Biochemist: The target is a dinitrogenase iron-molybdenum cofactor biosynthesis domain-containing protein from Eubacteriales, possibly just one domain: MRIAVPSHNGDIYKSCANSRQFMIFEVEDERVVSIEKRYSFIKKPEAVADLLYEYNVSVLICNDIGSRTRKAIRDHHIELIPGVIGEVNDAVIRYLSGERIGVPEYMYTCFNDEN

The starting design is an 82-residue minibinder: QNALDEKQVEEVIQMAKEAYEAVFKKVDEKLIKAAVKKLLDNGESTFQEIEKKDGKTYLATLTLKIEGEVVNIKLEPKPIKN

Where do they meet?

Structural biologist: The binder's third strand pairs with the target's backbone at I35, K37 and Y39, and the preceding loop pairs with target F41. Its first helix lies over target K37, Y39 and F41. All structures and effects here are computed predictions, not measurements, and may not reflect real binding.

Biochemist: Binder V71 pairs with target Y39 and packs against Y39 and F41, while E76 grazes V33 and S34. Does V71K with E76R enhance affinity over the start?

Structural biologist: No, predicted affinity is greatly diminished, with no reliable pose. Lysine probably suits that aromatic patch poorly, though either change could be responsible.

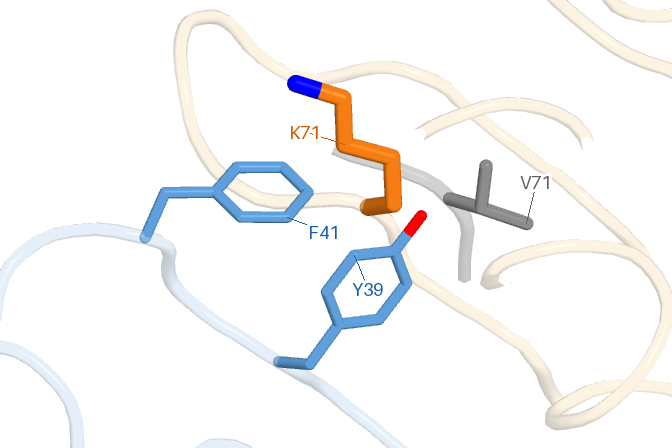
V71K beside target Y39 and F41, with the old side chain gray, the new one orange and target residues blue. Dashes in these pictures mark polar contacts in a single prediction; the text goes by what most predictions agree on, which may be fewer bonds.

Biochemist: In the helix, E11 hydrogen-bonds to and packs against target Y39, and M15 touches Q21, K37 and Y39. Is binding lost with E11I and M15L?

Structural biologist: No, a gain is predicted, and this becomes the running best. I11 still packs against Y39, without the hydrogen bond, and L15 keeps methionine's partners. The ring may prefer nonpolar neighbours, but neither change can claim sole credit.

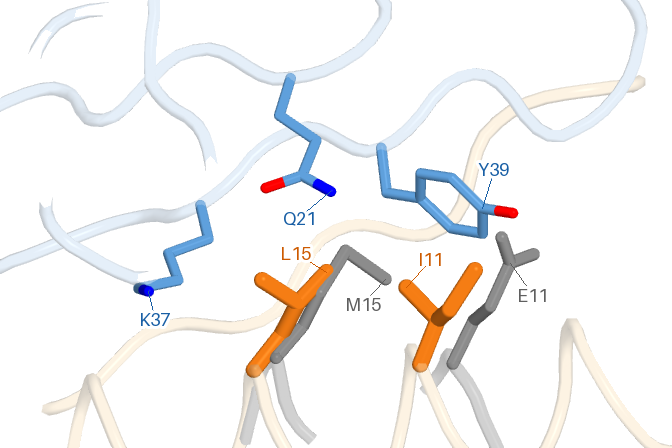
M15L and E11I with target Q21, K37 and Y39.

Biochemist: Binder I73 pairs with target K37 through its backbone. Does I73K favour or disfavour binding?

Structural biologist: It strongly disfavours predicted binding, leaving no dependable placement. Isoleucine may hold the strand in shape through nonpolar packing that lysine cannot supply.

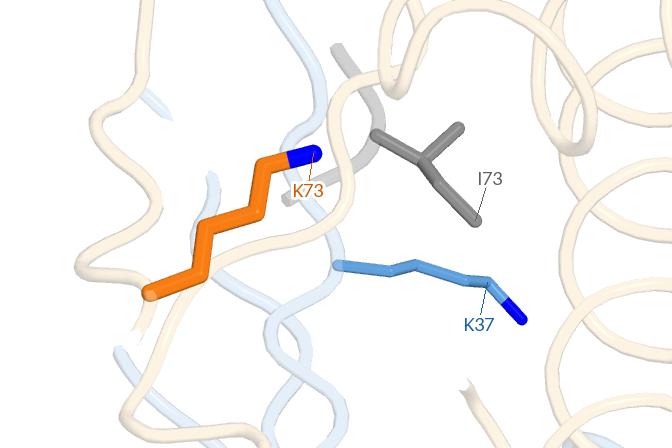
I73K laid onto the earlier design's pose, beside target K37.

Biochemist: A19 packs against target K37, and L75 pairs with I35. Do A19G and L75F make the binder bind better?

Structural biologist: No, it's predicted to bind worse. F75 keeps the pairing, but G19 hardly reaches K37. Glycine removes packing surface and may loosen the helix, though the bulkier phenylalanine could also matter.

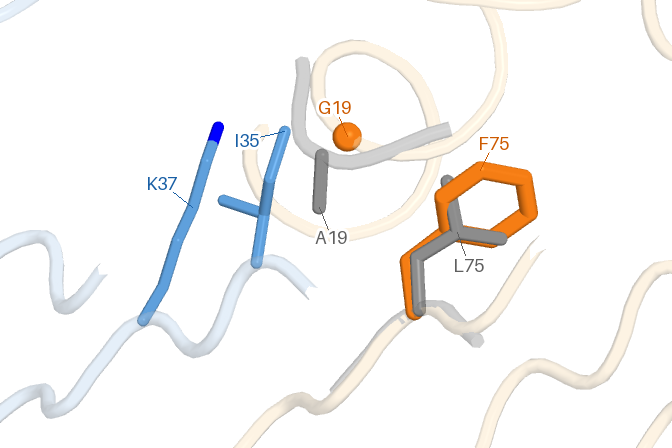
L75F and A19G with target I35 and K37.

Biochemist: E18 forms a salt bridge with target K37 and touches N9. Is E18T better, worse or the same as the running best?

Structural biologist: Worse, by prediction. Threonine hydrogen-bonds to K37, probably a poor substitute for the charge pair. Elsewhere, binder N72 loses its bond to target Y55, while E67 gains a salt bridge with target R38.

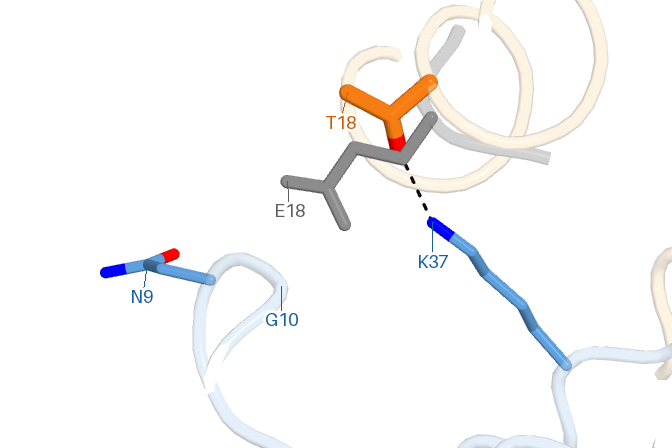
E18T with target N9, G10 and K37.

Biochemist: I73 pairs with target K37, and K74 touches S34 and E36 near the like-charged R2. Would I73R with K74Y hurt binding?

Structural biologist: Yes, it's predicted to hurt badly, and no convincing complex forms. That echoes I73K, suggesting positive charge is unwelcome at 73, although tyrosine may contribute.

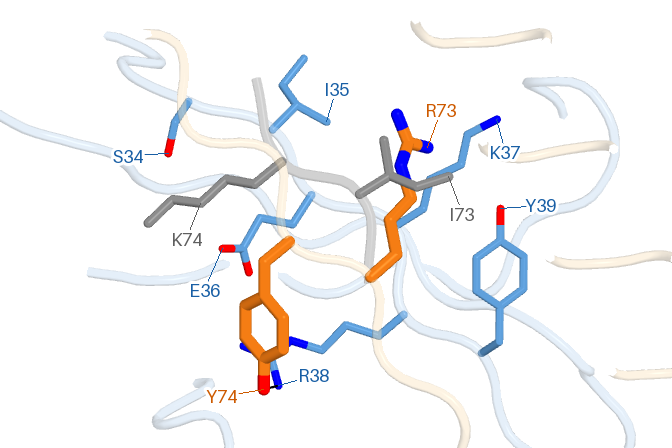
I73R and K74Y along target S34 through Y39.

Biochemist: K74 has those same neighbours, and P77 only brushes target V33 and S34. Does K74Q with P77R enhance affinity?

Structural biologist: No, expected affinity falls steeply, and the pose is uncertain. Removing the charge near R2 might seem helpful, but lysine may suit the acidic E36, or proline may shape the strand's end.

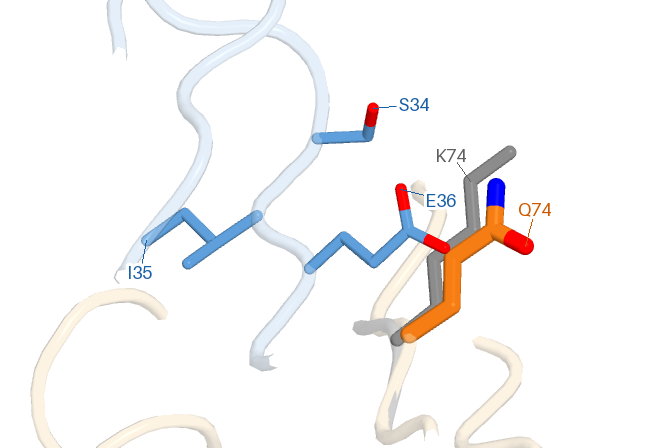
K74Q with target S34, I35 and E36.

Biochemist: A3 grazes target F41, E18 bridges to K37 and touches N9, and A22 grazes I35 and N89. Is binding lost with A3M, E18G and A22V?

Structural biologist: Yes, predicted binding declines sharply. M3 and V22 now pack against the residues the alanines grazed, but G18 loses the salt bridge, and binder V12 leaves target Y39. The lost charge and a more flexible helix may outweigh the added packing.

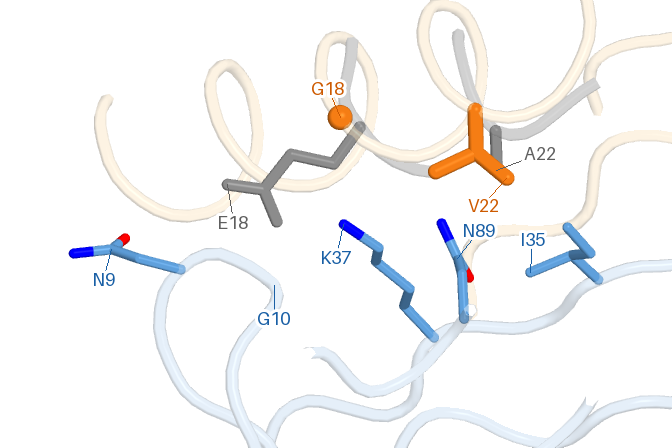
E18G and A22V with target N9, G10, I35, K37 and N89.

Biochemist: I66, on the second strand, packs against target F41. Does I66L favour or disfavour binding?

Structural biologist: It favours binding in the prediction and joins the running best. Leucine itself scarcely meets F41, but binder Q8 and V12 now pack against that ring, and N72 bonds to target E36. Some contacts go, including Q8's hydrogen bond to F41. The benefit seems indirect, perhaps a better seating of the helix.

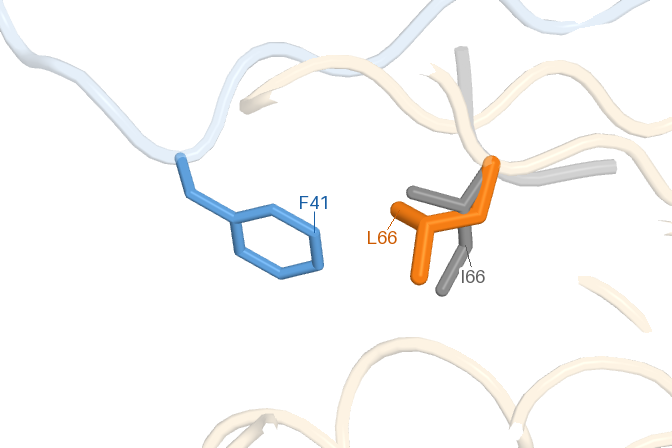
I66L beside target F41.

Biochemist: L4 packs against target F41, E18 bridges to K37, and V71 contacts Y39 and F41. Do L4G, E18N and V71F improve binding?

Structural biologist: No, predicted binding is far worse. G4 loses contact, N18 barely reaches K37, and F71 keeps its backbone bond and F41 contact but stops packing against Y39. Any of these losses could matter.

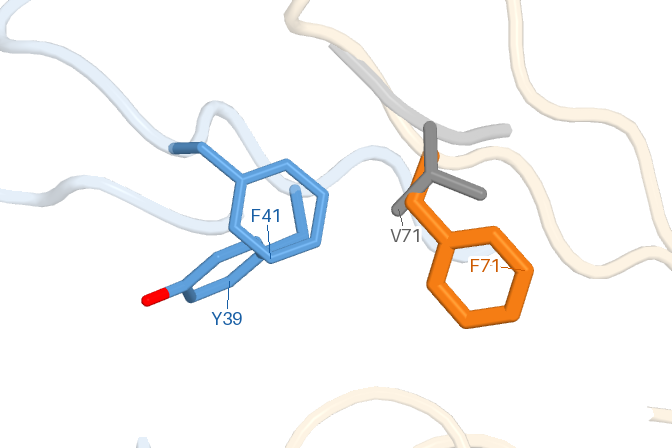
V71F with target Y39 and F41.

Biochemist: E69 pairs with target F41 and touches I42, while N72 hydrogen-bonds to E36 and Y55. How does E69L with N72M compare?

Structural biologist: It's predicted to be worse. L69 keeps the same contacts, whereas M72 packs against E36 and R38 without either hydrogen bond. That suggests 72 needs a polar group.

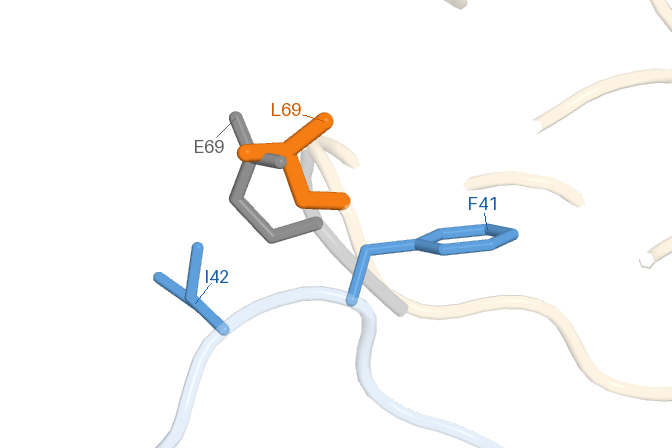
E69L with target F41 and I42.

Biochemist: L4 rests on target F41, and E76 skims V33 and S34. Would L4A with E76N hurt?

Structural biologist: Yes, it's expected to hurt. N76 stays peripheral, A4 no longer reaches F41, and binder K74 slips off target S34. Lost cover for the aromatic ring is a plausible cause.

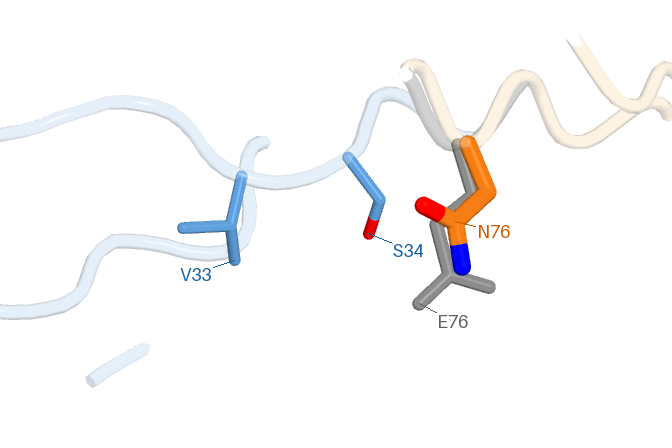
E76N with target V33 and S34.

Biochemist: Given that same light contact at E76, does E76K alone enhance affinity?

Structural biologist: No, predicted affinity is comparable, so the running best keeps glutamate. Lysine packs against target S34, but charge seems to matter little at this edge.

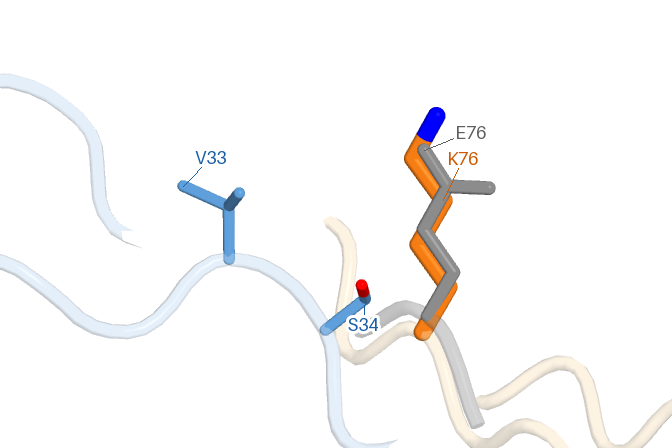
E76K with target V33 and S34.

Biochemist: E69 makes its backbone bond to target F41 and packs against I42. Is binding lost with E69N?

Structural biologist: No, it's predicted to be preserved, though the change isn't kept. Asparagine makes the same contacts, so the negative charge appears dispensable.

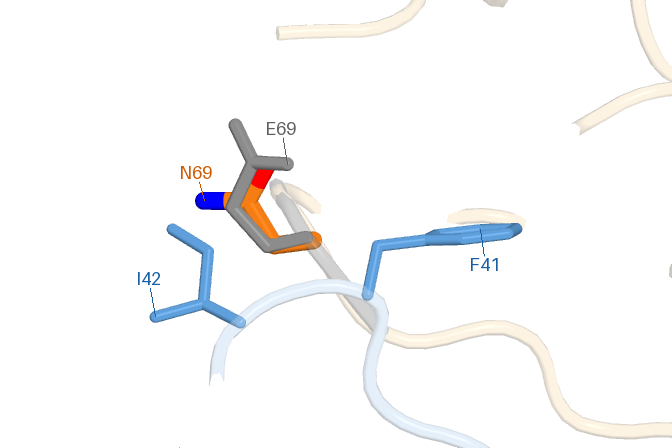
E69N with target F41 and I42.

Biochemist: V70 packs against target R38 and S40, N72 bonds to E36 and Y55, and I73 pairs with K37. Do V70G, N72H and I73V favour or disfavour binding?

Structural biologist: They heavily disfavour it in the prediction. G70 loses its packing, H72 bonds to E36 but not Y55, and V73 keeps the pairing. Binder V71 also stops packing against target Y39. Glycine may weaken the strand, though the causes can't be separated.

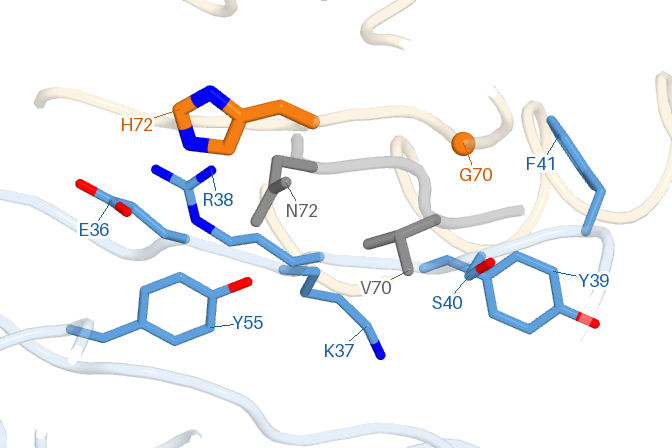
N72H and V70G with target E36 through F41 and Y55.

Biochemist: E69 lies against target F41 and I42, and K74 against S34 and E36, near R2. Do E69W and K74V make it bind better?

Structural biologist: No, predicted binding is much worse, with no trustworthy pose. Tryptophan may crowd the loop, or the lysine may be needed, as every variant replacing it has fared badly.

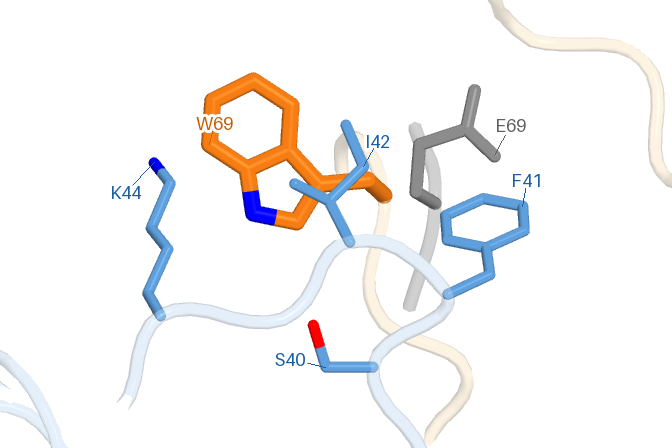
E69W with target S40, F41, I42 and K44.

Biochemist: A19 packs against target K37, E49 on the first strand has no stable target contact, and N72 bonds to E36 and Y55. Is A19L with E49A and N72D better, worse or the same?

Structural biologist: Better, by prediction, and all three enter the running best. L19 reaches I35 as well as K37, while A49 stays clear of the target. D72 bonds to Y55 and packs against it and R38, whose positive charge may offset the nearby E36. Binder I11 also gains contact with target F41. Fuller packing and the new charge are both plausible contributors.

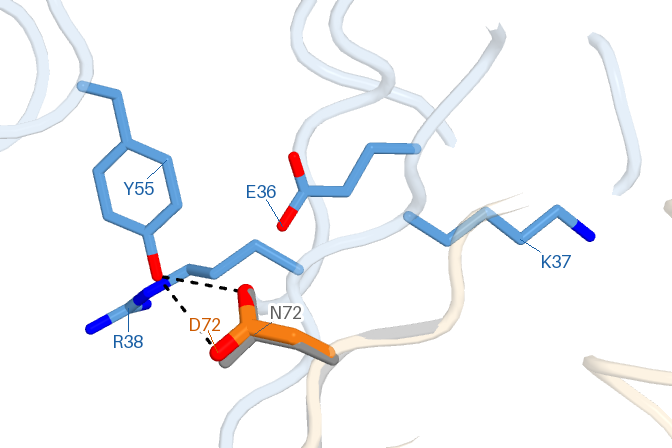
N72D with target E36, K37, R38 and Y55.

Biochemist: L4 packs against target F41, while L15 packs against K37 and Y39 and makes a backbone hydrogen bond with K37. Would L4P with L15V hurt?

Structural biologist: Yes, a large loss is predicted. P4 still touches F41, but V15 keeps only the K37 packing. Binder V71 also loses packing with target Y39, and D72 its bond to Y55. Valine may be too short and a poorer helix former.

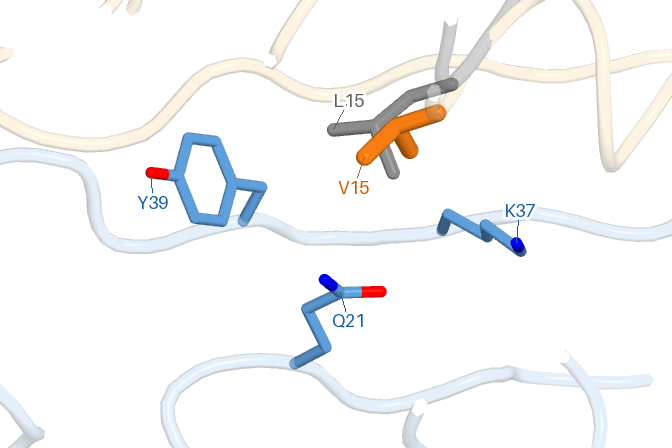
L15V with target Q21, K37 and Y39.

Biochemist: L15 sits on target K37 and Y39, E69 pairs with F41 and touches I42, and L75 pairs with I35. Do L15F, E69K and L75V enhance affinity?

Structural biologist: No, predicted affinity is diminished. All three largely keep their contacts, but binder I11 leaves target Y39, and E18 and L19 lose their hold on K37. The larger ring at 15 may push the helix away.

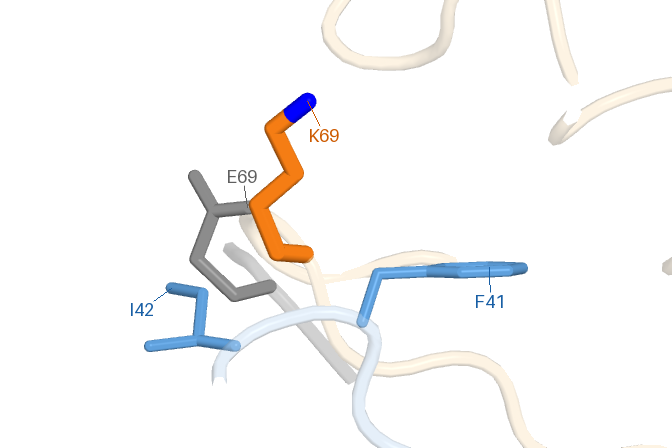
E69K with target F41 and I42.

Biochemist: Which design is best overall?

Structural biologist: The one carrying E11I, M15L, A19L, E49A, I66L and N72D. It has a confidently modelled interface and is predicted to bind far better than the start.

Its sequence is: QNALDEKQVEIVIQLAKELYEAVFKKVDEKLIKAAVKKLLDNGESTFQAIEKKDGKTYLATLTLKLEGEVVDIKLEPKPIKN

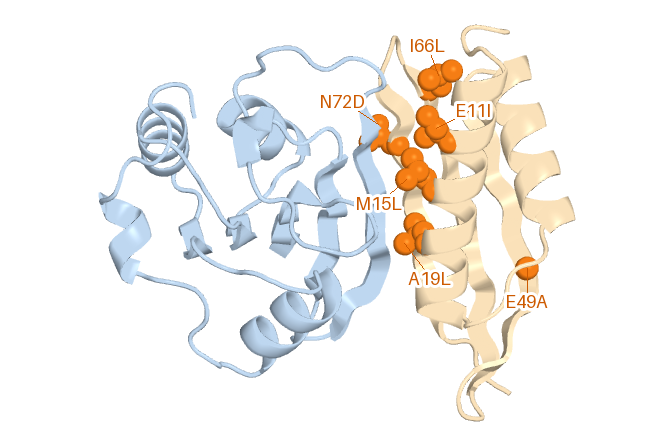
The final complex, with the target pale blue, the binder pale orange and side chains that differ from the start as orange spheres.

Biochemist: What does this target want from a binder?

Structural biologist: The predictions favour backbone pairing from binder positions 69, 71, 73 and 75 to target F41, Y39, K37 and I35. Over that, they favour aliphatic side chains, with L4, I11, V12, L15, L19 and V71 covering the target's aromatic rings, I35 and the stem of K37. Leucine at 66 seems to help indirectly. They also favour glutamate at 18 to meet target K37, and a small hydrogen-bonding residue at 72 facing Y55 and R38.

Position 69 tolerates asparagine, and 76 tolerates lysine. The predictions argue against positive charge at 73 and against losing the salt bridge at 18. Less certainly, because these came alongside other changes, they argue against glycine in the contacting helix or strand, resizing L15 or V71, shrinking L4 and replacing K74.